Researcher: The surface in question is a patch of helices, loops and neighbouring strands on a surface antigen domain-containing protein, and the binder meant to cover it is a nanobody.

The target sequence is: MSFEKPKNALLTRCVRAMSPLLLLTGMTAAQASNLNFLNDTPMSYIKKPDMDSIKVALTDVLNTKKDGETTQWTNKGTGNSVKIDAAMTPESTSHEGSKTCRNVAVVLSAKGQSMNLHPRFCGTGKTDWALQKR

The starting nanobody is: QVKLEESGGGLVQAGGSLRLSCAASGRTDSILAVGWFRQTPGKERELVAAIFWLLDVTHYADSVKGRFTISRDNAKSTVYLQMNSLKPEDTAVYYCAARPFGSSPLYWGPGTQVTVSS

Predicted complex (target, then binder):
């Protein structure tokens, strides 16, 4: 008998049972579109004034600190309500023609989390340090 | 403002390789991170890989780990996606996107088509 469709009642139940799960999938896609995985790292709290401040401190480290010497930085006075700290330690220094290159260990901390960073910088004077690719 | 421009897409056979480039111009000193996303018709964009602009911190989707590598050349203001061992399911429009400091909307490139044939 062609107009009896008991399968529709079962499909209707499956659709109702799955409705809460379908709503959750939309939230996952939105997170990926916004690079939300960054929200759980100290980098996610950095604002432009913090970055400007740490660049000044890092330039001083690159110009004046020995390999193995650790300098502490904090974002006090930048207007960011989240406290951010960095420990910066030059690891190695090399001379490549007219350029000096330095690897620097940076331990960046915020909100009870930390991350370890190992940027490399090269420059010829005290104001031209440029981040290198690794 | 940041402007992004992808290149390097095209047609490639399964098992082959492509390298995508994302060149950034404008206020590139305002960028925190760059990501590669991909989209097939009828689906949402999905994150493929991301890198912090100034750092060596990377992230990959599980579906591309071990096959794709994200890298940067900050002197050229460019982020690369090296895609190896390509599969037909990697076929998509690939977009680069930049996340600025302090955050708000991502800056998006116009996209580049990658087609992987069997």
């Amino acid at each position: 008998m062609s107009f009896e469709k008991p399968k529709n009642a079962l499909l209707t139940r499956c659709v109702r049972a799955m409705s809460p799960l379908l709503l959750l999938t939309g939230m996952t896609a939105a997170q990926a579109s916004n690079l939300n995985f960054l929200n759980d790292t100290p980098m996610s709290y950095i604002k432009k004034p913090d970055m400007d401040s740490i660049k000044v401190a890092l330039t001083d480290v690159l110009n004046t600190k020995k390999d193995g010497e650790t300098t502490q930085w904090t974002n006090k006075g930048t207007g960011n309500s989240v406290k951010i700290d960095a420990a910066m330690t030059p690891e190695s220094t090399s001379h490549e023609g007219s350029k000096t290159c330095r690897n620097v260990a940076v331990v960046l901390s915020a909100k009870g989390q930390s991350m370890n960073l190992h940027p490399r910088f090269c420059g010829t004077g005290k104001t031209d340090w440029a981040l290198q690719k690794r | 403002q940041v402007k992004l421009e992808e290149s390097g897409g095209g047609l490639v056979q399964a098992g082959g390789s492509l390298r995508l480039s994302c060149a950034a111009s404008g206020r590139t000193d305002s960028i925190l991170a760059v990501g590669w996303f991909r989209q097939t018709p009828g689906k949402e964009r999905e994150l493929v890989a991301a890198i912090f602009w100034l750092l060596d911190v990377t992230h990959y989707a599980d579906s591309v780990k071990g096959r794709f590598t994200i890298s940067r050349d900050n002197a050229k203001s460019t982020v690369y996606l090296q895609m190896n061992s390509l599969k037909p399911e990697d076929t998509a429009v690939y977009y680069c996107a930049a996340r600025p400091f302090g955050s708000s909307p991502l800056y998006w490139g116009p996209g580049t088509q990658v087609t992987v044939s069997s």

Modeller: Numbering runs sequentially along each chain, without an antibody scheme. All structures and binding effects here are model predictions, so experiments might show something different.

Researcher: The first step is L to M at position 55, in the binder's CDR2. What does it do?

Modeller: The starting design has no reliable pose, so L55 has no contacts to name. Predicted affinity stays about level. The variant has no settled pose either, and the start remains the parent sequence.

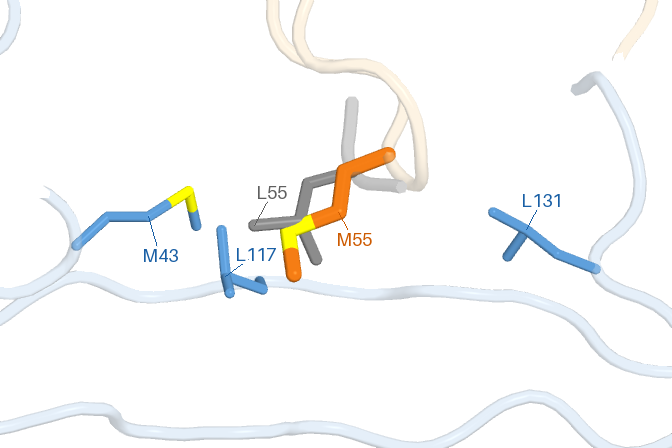
L to M at position 55 near target M43, L117 and L131, with the old side chain gray, the new one orange and target residues blue. Only one of the repeated predictions is pictured each time, with dashes for its possible hydrogen bonds; the discussion ignores those that don't recur across predictions.

Researcher: What about G to A at position 35 in CDR1, with A to S at position 50 in CDR2?

Modeller: Neither old residue has a known partner. The pair is expected to make little difference. The pose remains uncertain, and neither swap is kept.

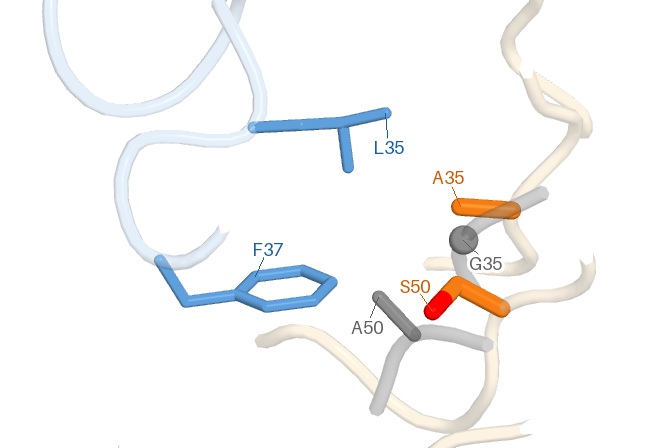
G to A at position 35 and A to S at position 50, with target L35 and F37.

Researcher: And L to R at position 54 in CDR2, with F to W at position 101 in CDR3?

Modeller: Again, the old contacts are unknown. This step is expected to hurt, so it is dropped. It adds charge and bulk, but without a dependable pose I cannot say which matters.

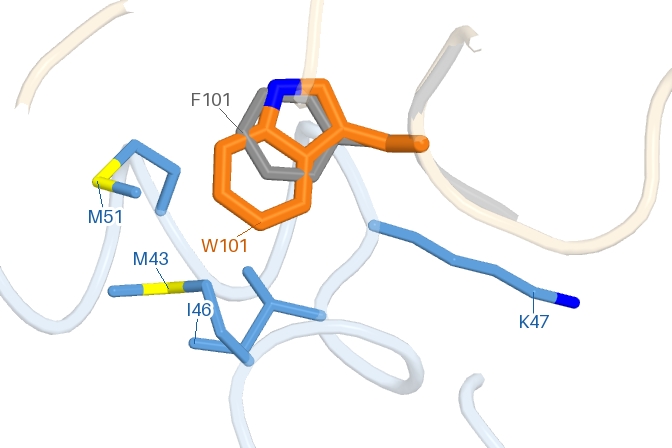
F to W at position 101, with target M43, I46, K47 and M51.

Researcher: How does L to I at position 55 compare?

Modeller: L55 still has no assignable contacts, and predicted affinity is essentially unchanged. Moving the side chain's branch leaves the pose unresolved, and the parent sequence stands.

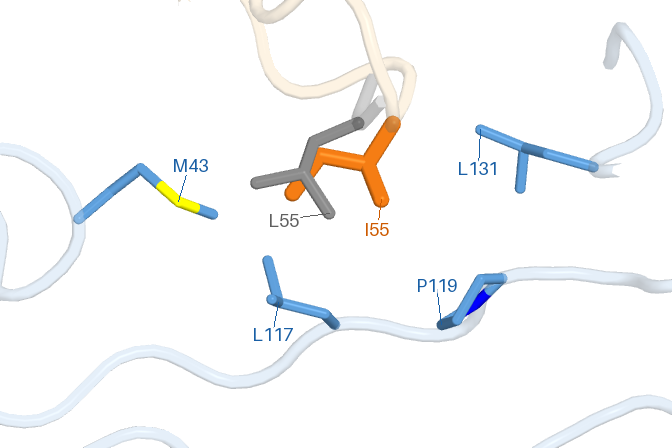
L to I at position 55, with target M43, L117, P119 and L131.

Researcher: What happens with A to L at position 33, in CDR1?

Modeller: A33 has no established partner. The swap is predicted to stabilize the complex. A credible pose appears, with binder L33 against target L38. Leucine probably reaches a hydrophobic surface that alanine is too short to cover. This becomes the parent sequence.

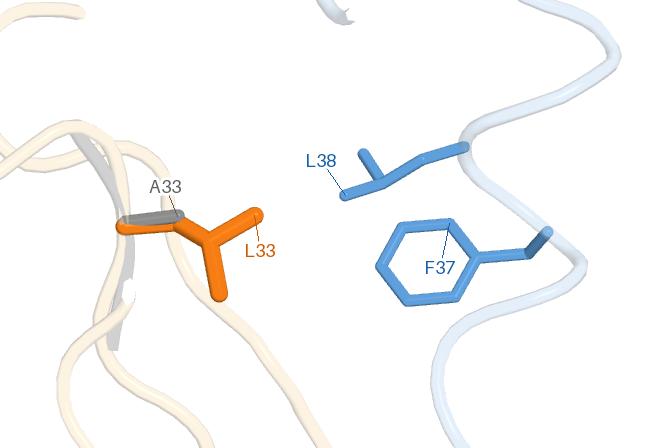
A to L at position 33, with target F37 and L38.

Researcher: Next is S to R at position 104, in CDR3.

Modeller: S104 makes no lasting contact with the target. Predicted affinity decreases, and the pose becomes uncertain. The contacts do not explain this, and serine stays.

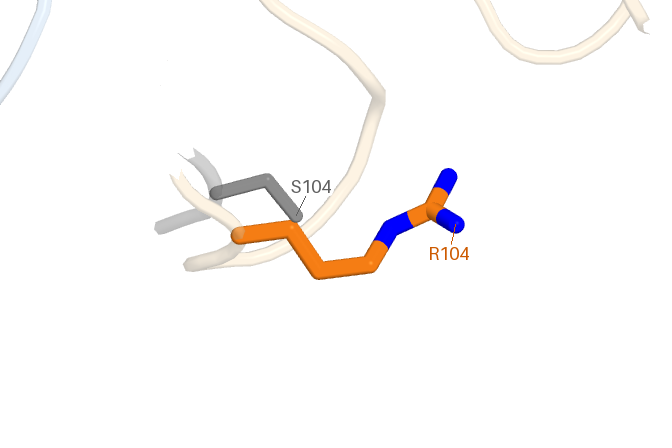
S to R at position 104, with no target residue close enough to draw.

Researcher: What of L to I at position 54, with F to W at position 101?

Modeller: Binder L54 rests on target K55, while binder F101 lies against target I46, K47, K48 and M51. The variant is expected to be a weaker binder and is set aside. No reliable pose survives. Tryptophan features in both losing pairs and may be too bulky, but position 54 changes each time too.

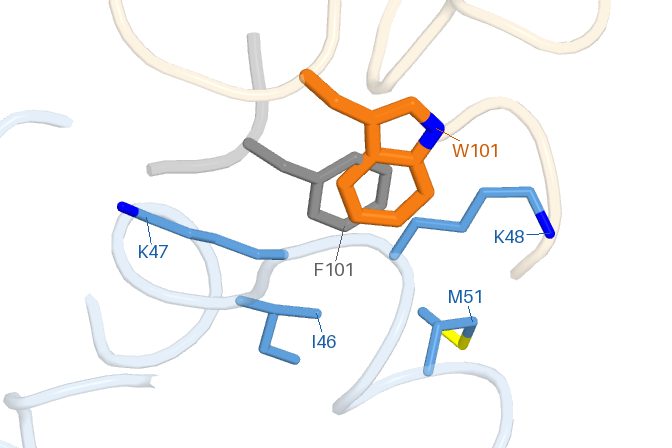
F to W at position 101, with target I46, K47, K48 and M51.

Researcher: Suppose we take L to I at position 32 in CDR1, and F to E at position 52 in CDR2.

Modeller: Binder L32 only grazes target M43, and binder F52 sits against target L38 and M43. Predicted affinity hardly moves. In a shifted pose, I32 has no steady partner and E52 retains only M43. Binder D56 meets target L131 and binder R99 hydrogen-bonds to target N39, while binder L55 leaves target M43 and R99 leaves target L35. Gains and losses may cancel, and the parent sequence is unchanged.

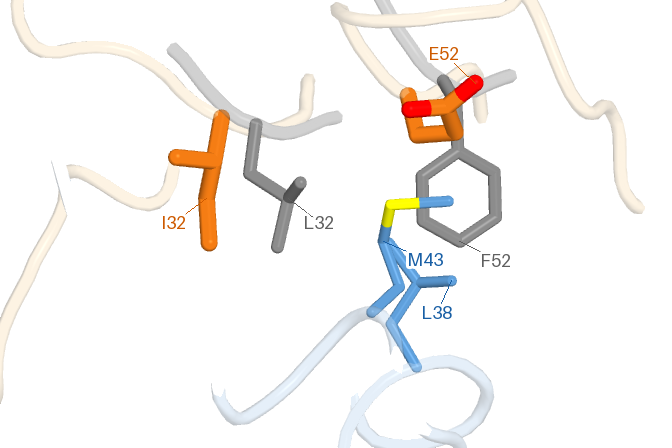
L to I at position 32 and F to E at position 52, with target L38 and M43.

Researcher: And L to T at position 106, in CDR3?

Modeller: Binder L106 leans on target L35. The swap is predicted to destabilize the complex, and the pose is no longer dependable. Smaller, more polar threonine probably gives up a useful hydrophobic contact, so leucine stays.

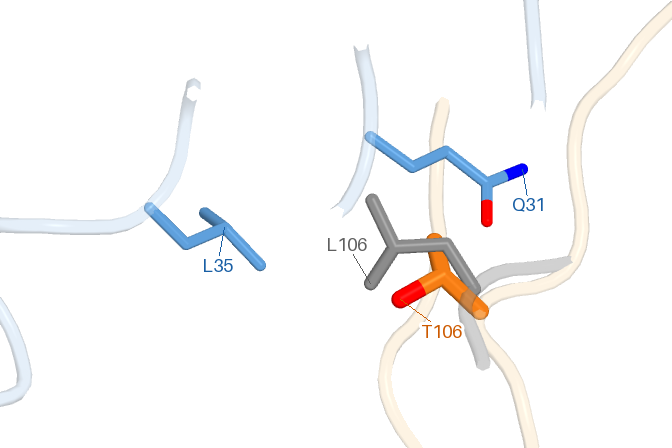
L to T at position 106, with target Q31 and L35.

Researcher: How about V to P at position 57 in CDR2, together with S to R at position 104?

Modeller: Binder V57 touches target L117, and S104 has no steady partner. Predicted affinity increases greatly. The pose shifts, and P57 nestles against target M43, M115 and L117, while R104 still finds no partner. Binder L54 gains target M43 and I54, and binder L32 reaches target S44, although binder L55 and R99 lose target M43 and L35, respectively.

Since R104 alone is predicted to hurt this same parent sequence, proline is the likelier contributor, perhaps stiffening the loop while fitting a hydrophobic patch. It is never tested alone, though. Both swaps carry forward.

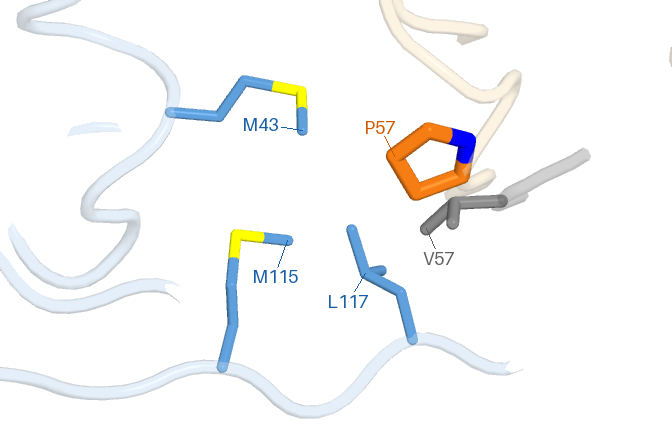
V to P at position 57, with target M43, M115 and L117.

Researcher: What follows from D to E at position 29 and L to F at position 33, both in CDR1?

Modeller: Binder D29 lies against target K48, and binder L33 against target L38. The step is expected to be roughly neutral. Both replacements keep those partners, while binder L32 loses target S44. The larger side chains seem tolerated without adding anything, and neither is kept.

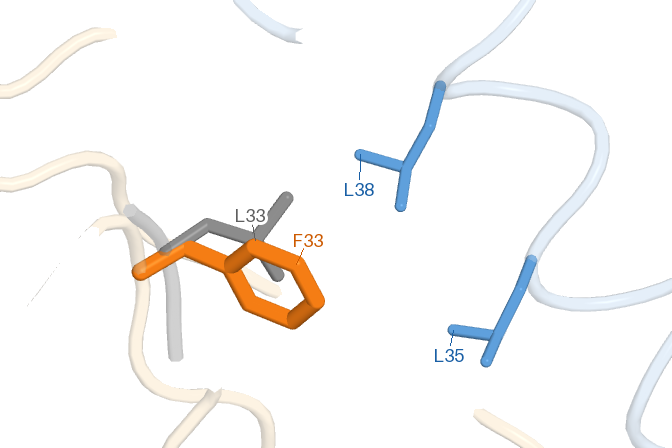
L to F at position 33, with target L35 and L38.

Researcher: Now L to Q at position 32, with D to L at position 56 in CDR2?

Modeller: Binder L32 touches target S44, and binder D56 touches target L131. This pair is expected to help. Q32 hydrogen-bonds to the backbone of target S44 and I46, which a leucine side chain cannot do, and L56 offers L131 a hydrophobic partner in place of a charge. As the pose shifts, binder L47 trades target F37 for L38, binder F52 gains target S44, and binder L54 gains target I46. Either swap could be responsible, and both enter the parent sequence.

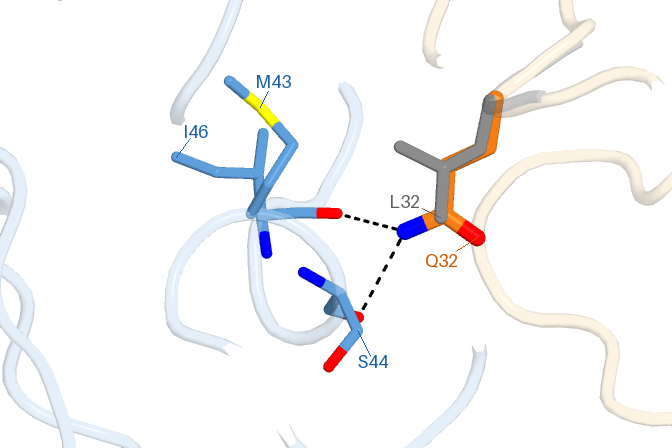
L to Q at position 32, with target M43, S44 and I46.

Researcher: What about F to Y at position 52, with L to F at position 55?

Modeller: Binder F52 contacts target F37, M43 and S44, and binder L55 contacts target V106, L117 and P119. The variant is expected to be a much weaker binder and is discarded. Y52 keeps M43 and hydrogen-bonds to target T41 and the L38 backbone, while F55 lies on target I54, L58, P119 and F121.

The pose shifts, bringing new packing on target L35, but binder H59 loses its hydrogen bond to target N34, binder L47 leaves N34, and binder A50 leaves target F37. The bulkier pair may displace the nanobody at a cost the new bonds cannot repay.

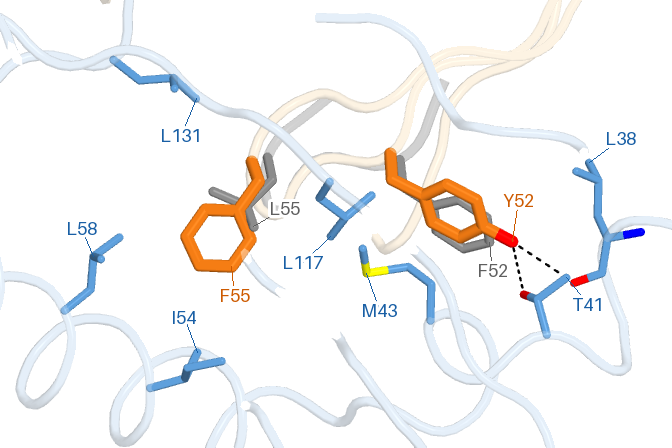
F to Y at position 52 and L to F at position 55, with target residues including L38, T41, M43, I54 and L58.

Researcher: And L to I at position 33, with L to N at position 55?

Modeller: Binder L33 covers target L38, and binder L55 sits on target V106, L117 and P119. Predicted affinity decreases sharply, with no trustworthy pose, so both leucines stay. Polar asparagine probably suits that greasy patch poorly, though isoleucine's different branching could also matter.

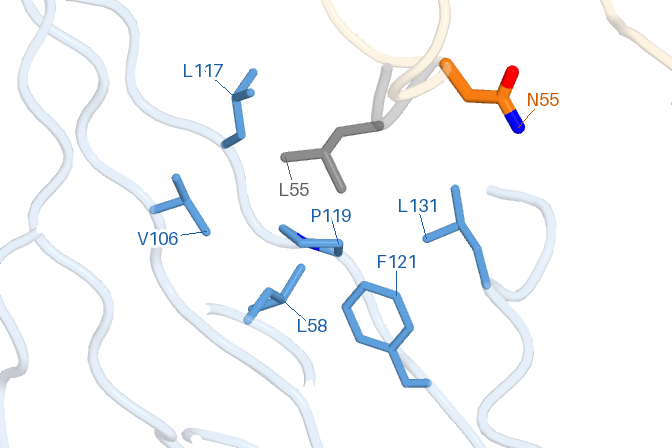
L to N at position 55, with target residues including V106, L117 and P119.

Researcher: What of Q to L at position 32, with R to D at position 104?

Modeller: Binder Q32 bonds to the backbone of target S44 and I46, while R104 has no steady contact. The pair is predicted to destabilize the complex severely and is rejected. The nanobody takes a different pose, with L32 just brushing target L38 and M43, and D104 unpartnered. Losing glutamine's hydrogen bonds is a plausible cause, but the charge reversal may contribute.

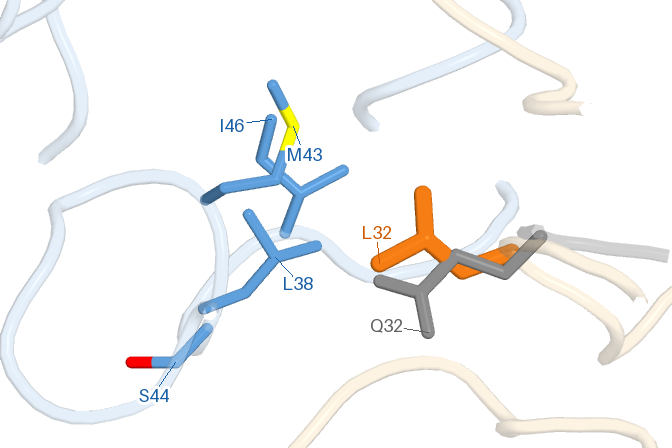
Q to L at position 32, with target L38, M43, S44 and I46.

Researcher: Which design comes out best overall?

Modeller: The parent sequence carrying Q32, L33, L56, P57 and R104. It has a confidently modelled interface and is expected to be a far stronger binder than the start.

Its sequence is: QVKLEESGGGLVQAGGSLRLSCAASGRTDSIQLVGWFRQTPGKERELVAAIFWLLLPTHYADSVKGRFTISRDNAKSTVYLQMNSLKPEDTAVYYCAARPFGSRPLYWGPGTQVTVSS

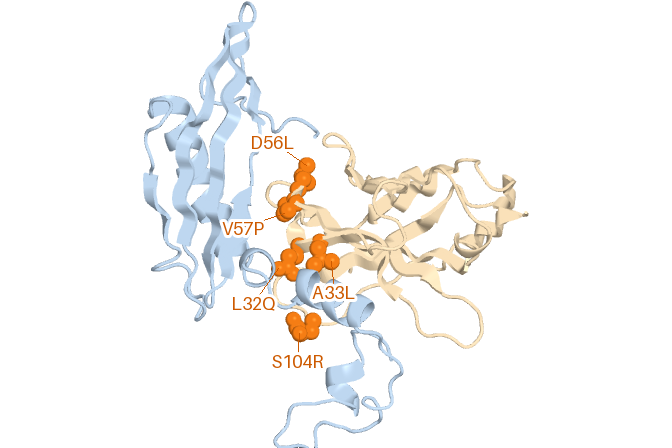
The whole final complex, with the target pale blue, the binder pale orange and side chains that differ from the start as orange spheres.

Researcher: So what does this target want from a binder?

Modeller: The predictions favor a broad hydrophobic face centred on CDR2. Binder L54 covers target M43 and the region from I46 to K55, while binder L55, L56 and P57 cover the strand surface around target L117 and the loop residue L131. Binder position 33 wants leucine or phenylalanine against target L38, and binder F52 and F101 supply aromatic packing near target M43 and I46, respectively.

They also favor well-placed polar partners: binder Q32 for the backbone of target S44 and I46, binder H59 for target N34, and binder R99 for target N39 and the L38 backbone. The framework adds hydrogen bonds, from the backbone of binder R45 and L47 to target Q31, and from binder N74 to the target L131 backbone.

They disfavor threonine at binder position 106. With less certainty, because the swaps come in pairs, they argue against tryptophan at 101, asparagine at 55, enlarging 52 and 55 together, and giving up glutamine at 32.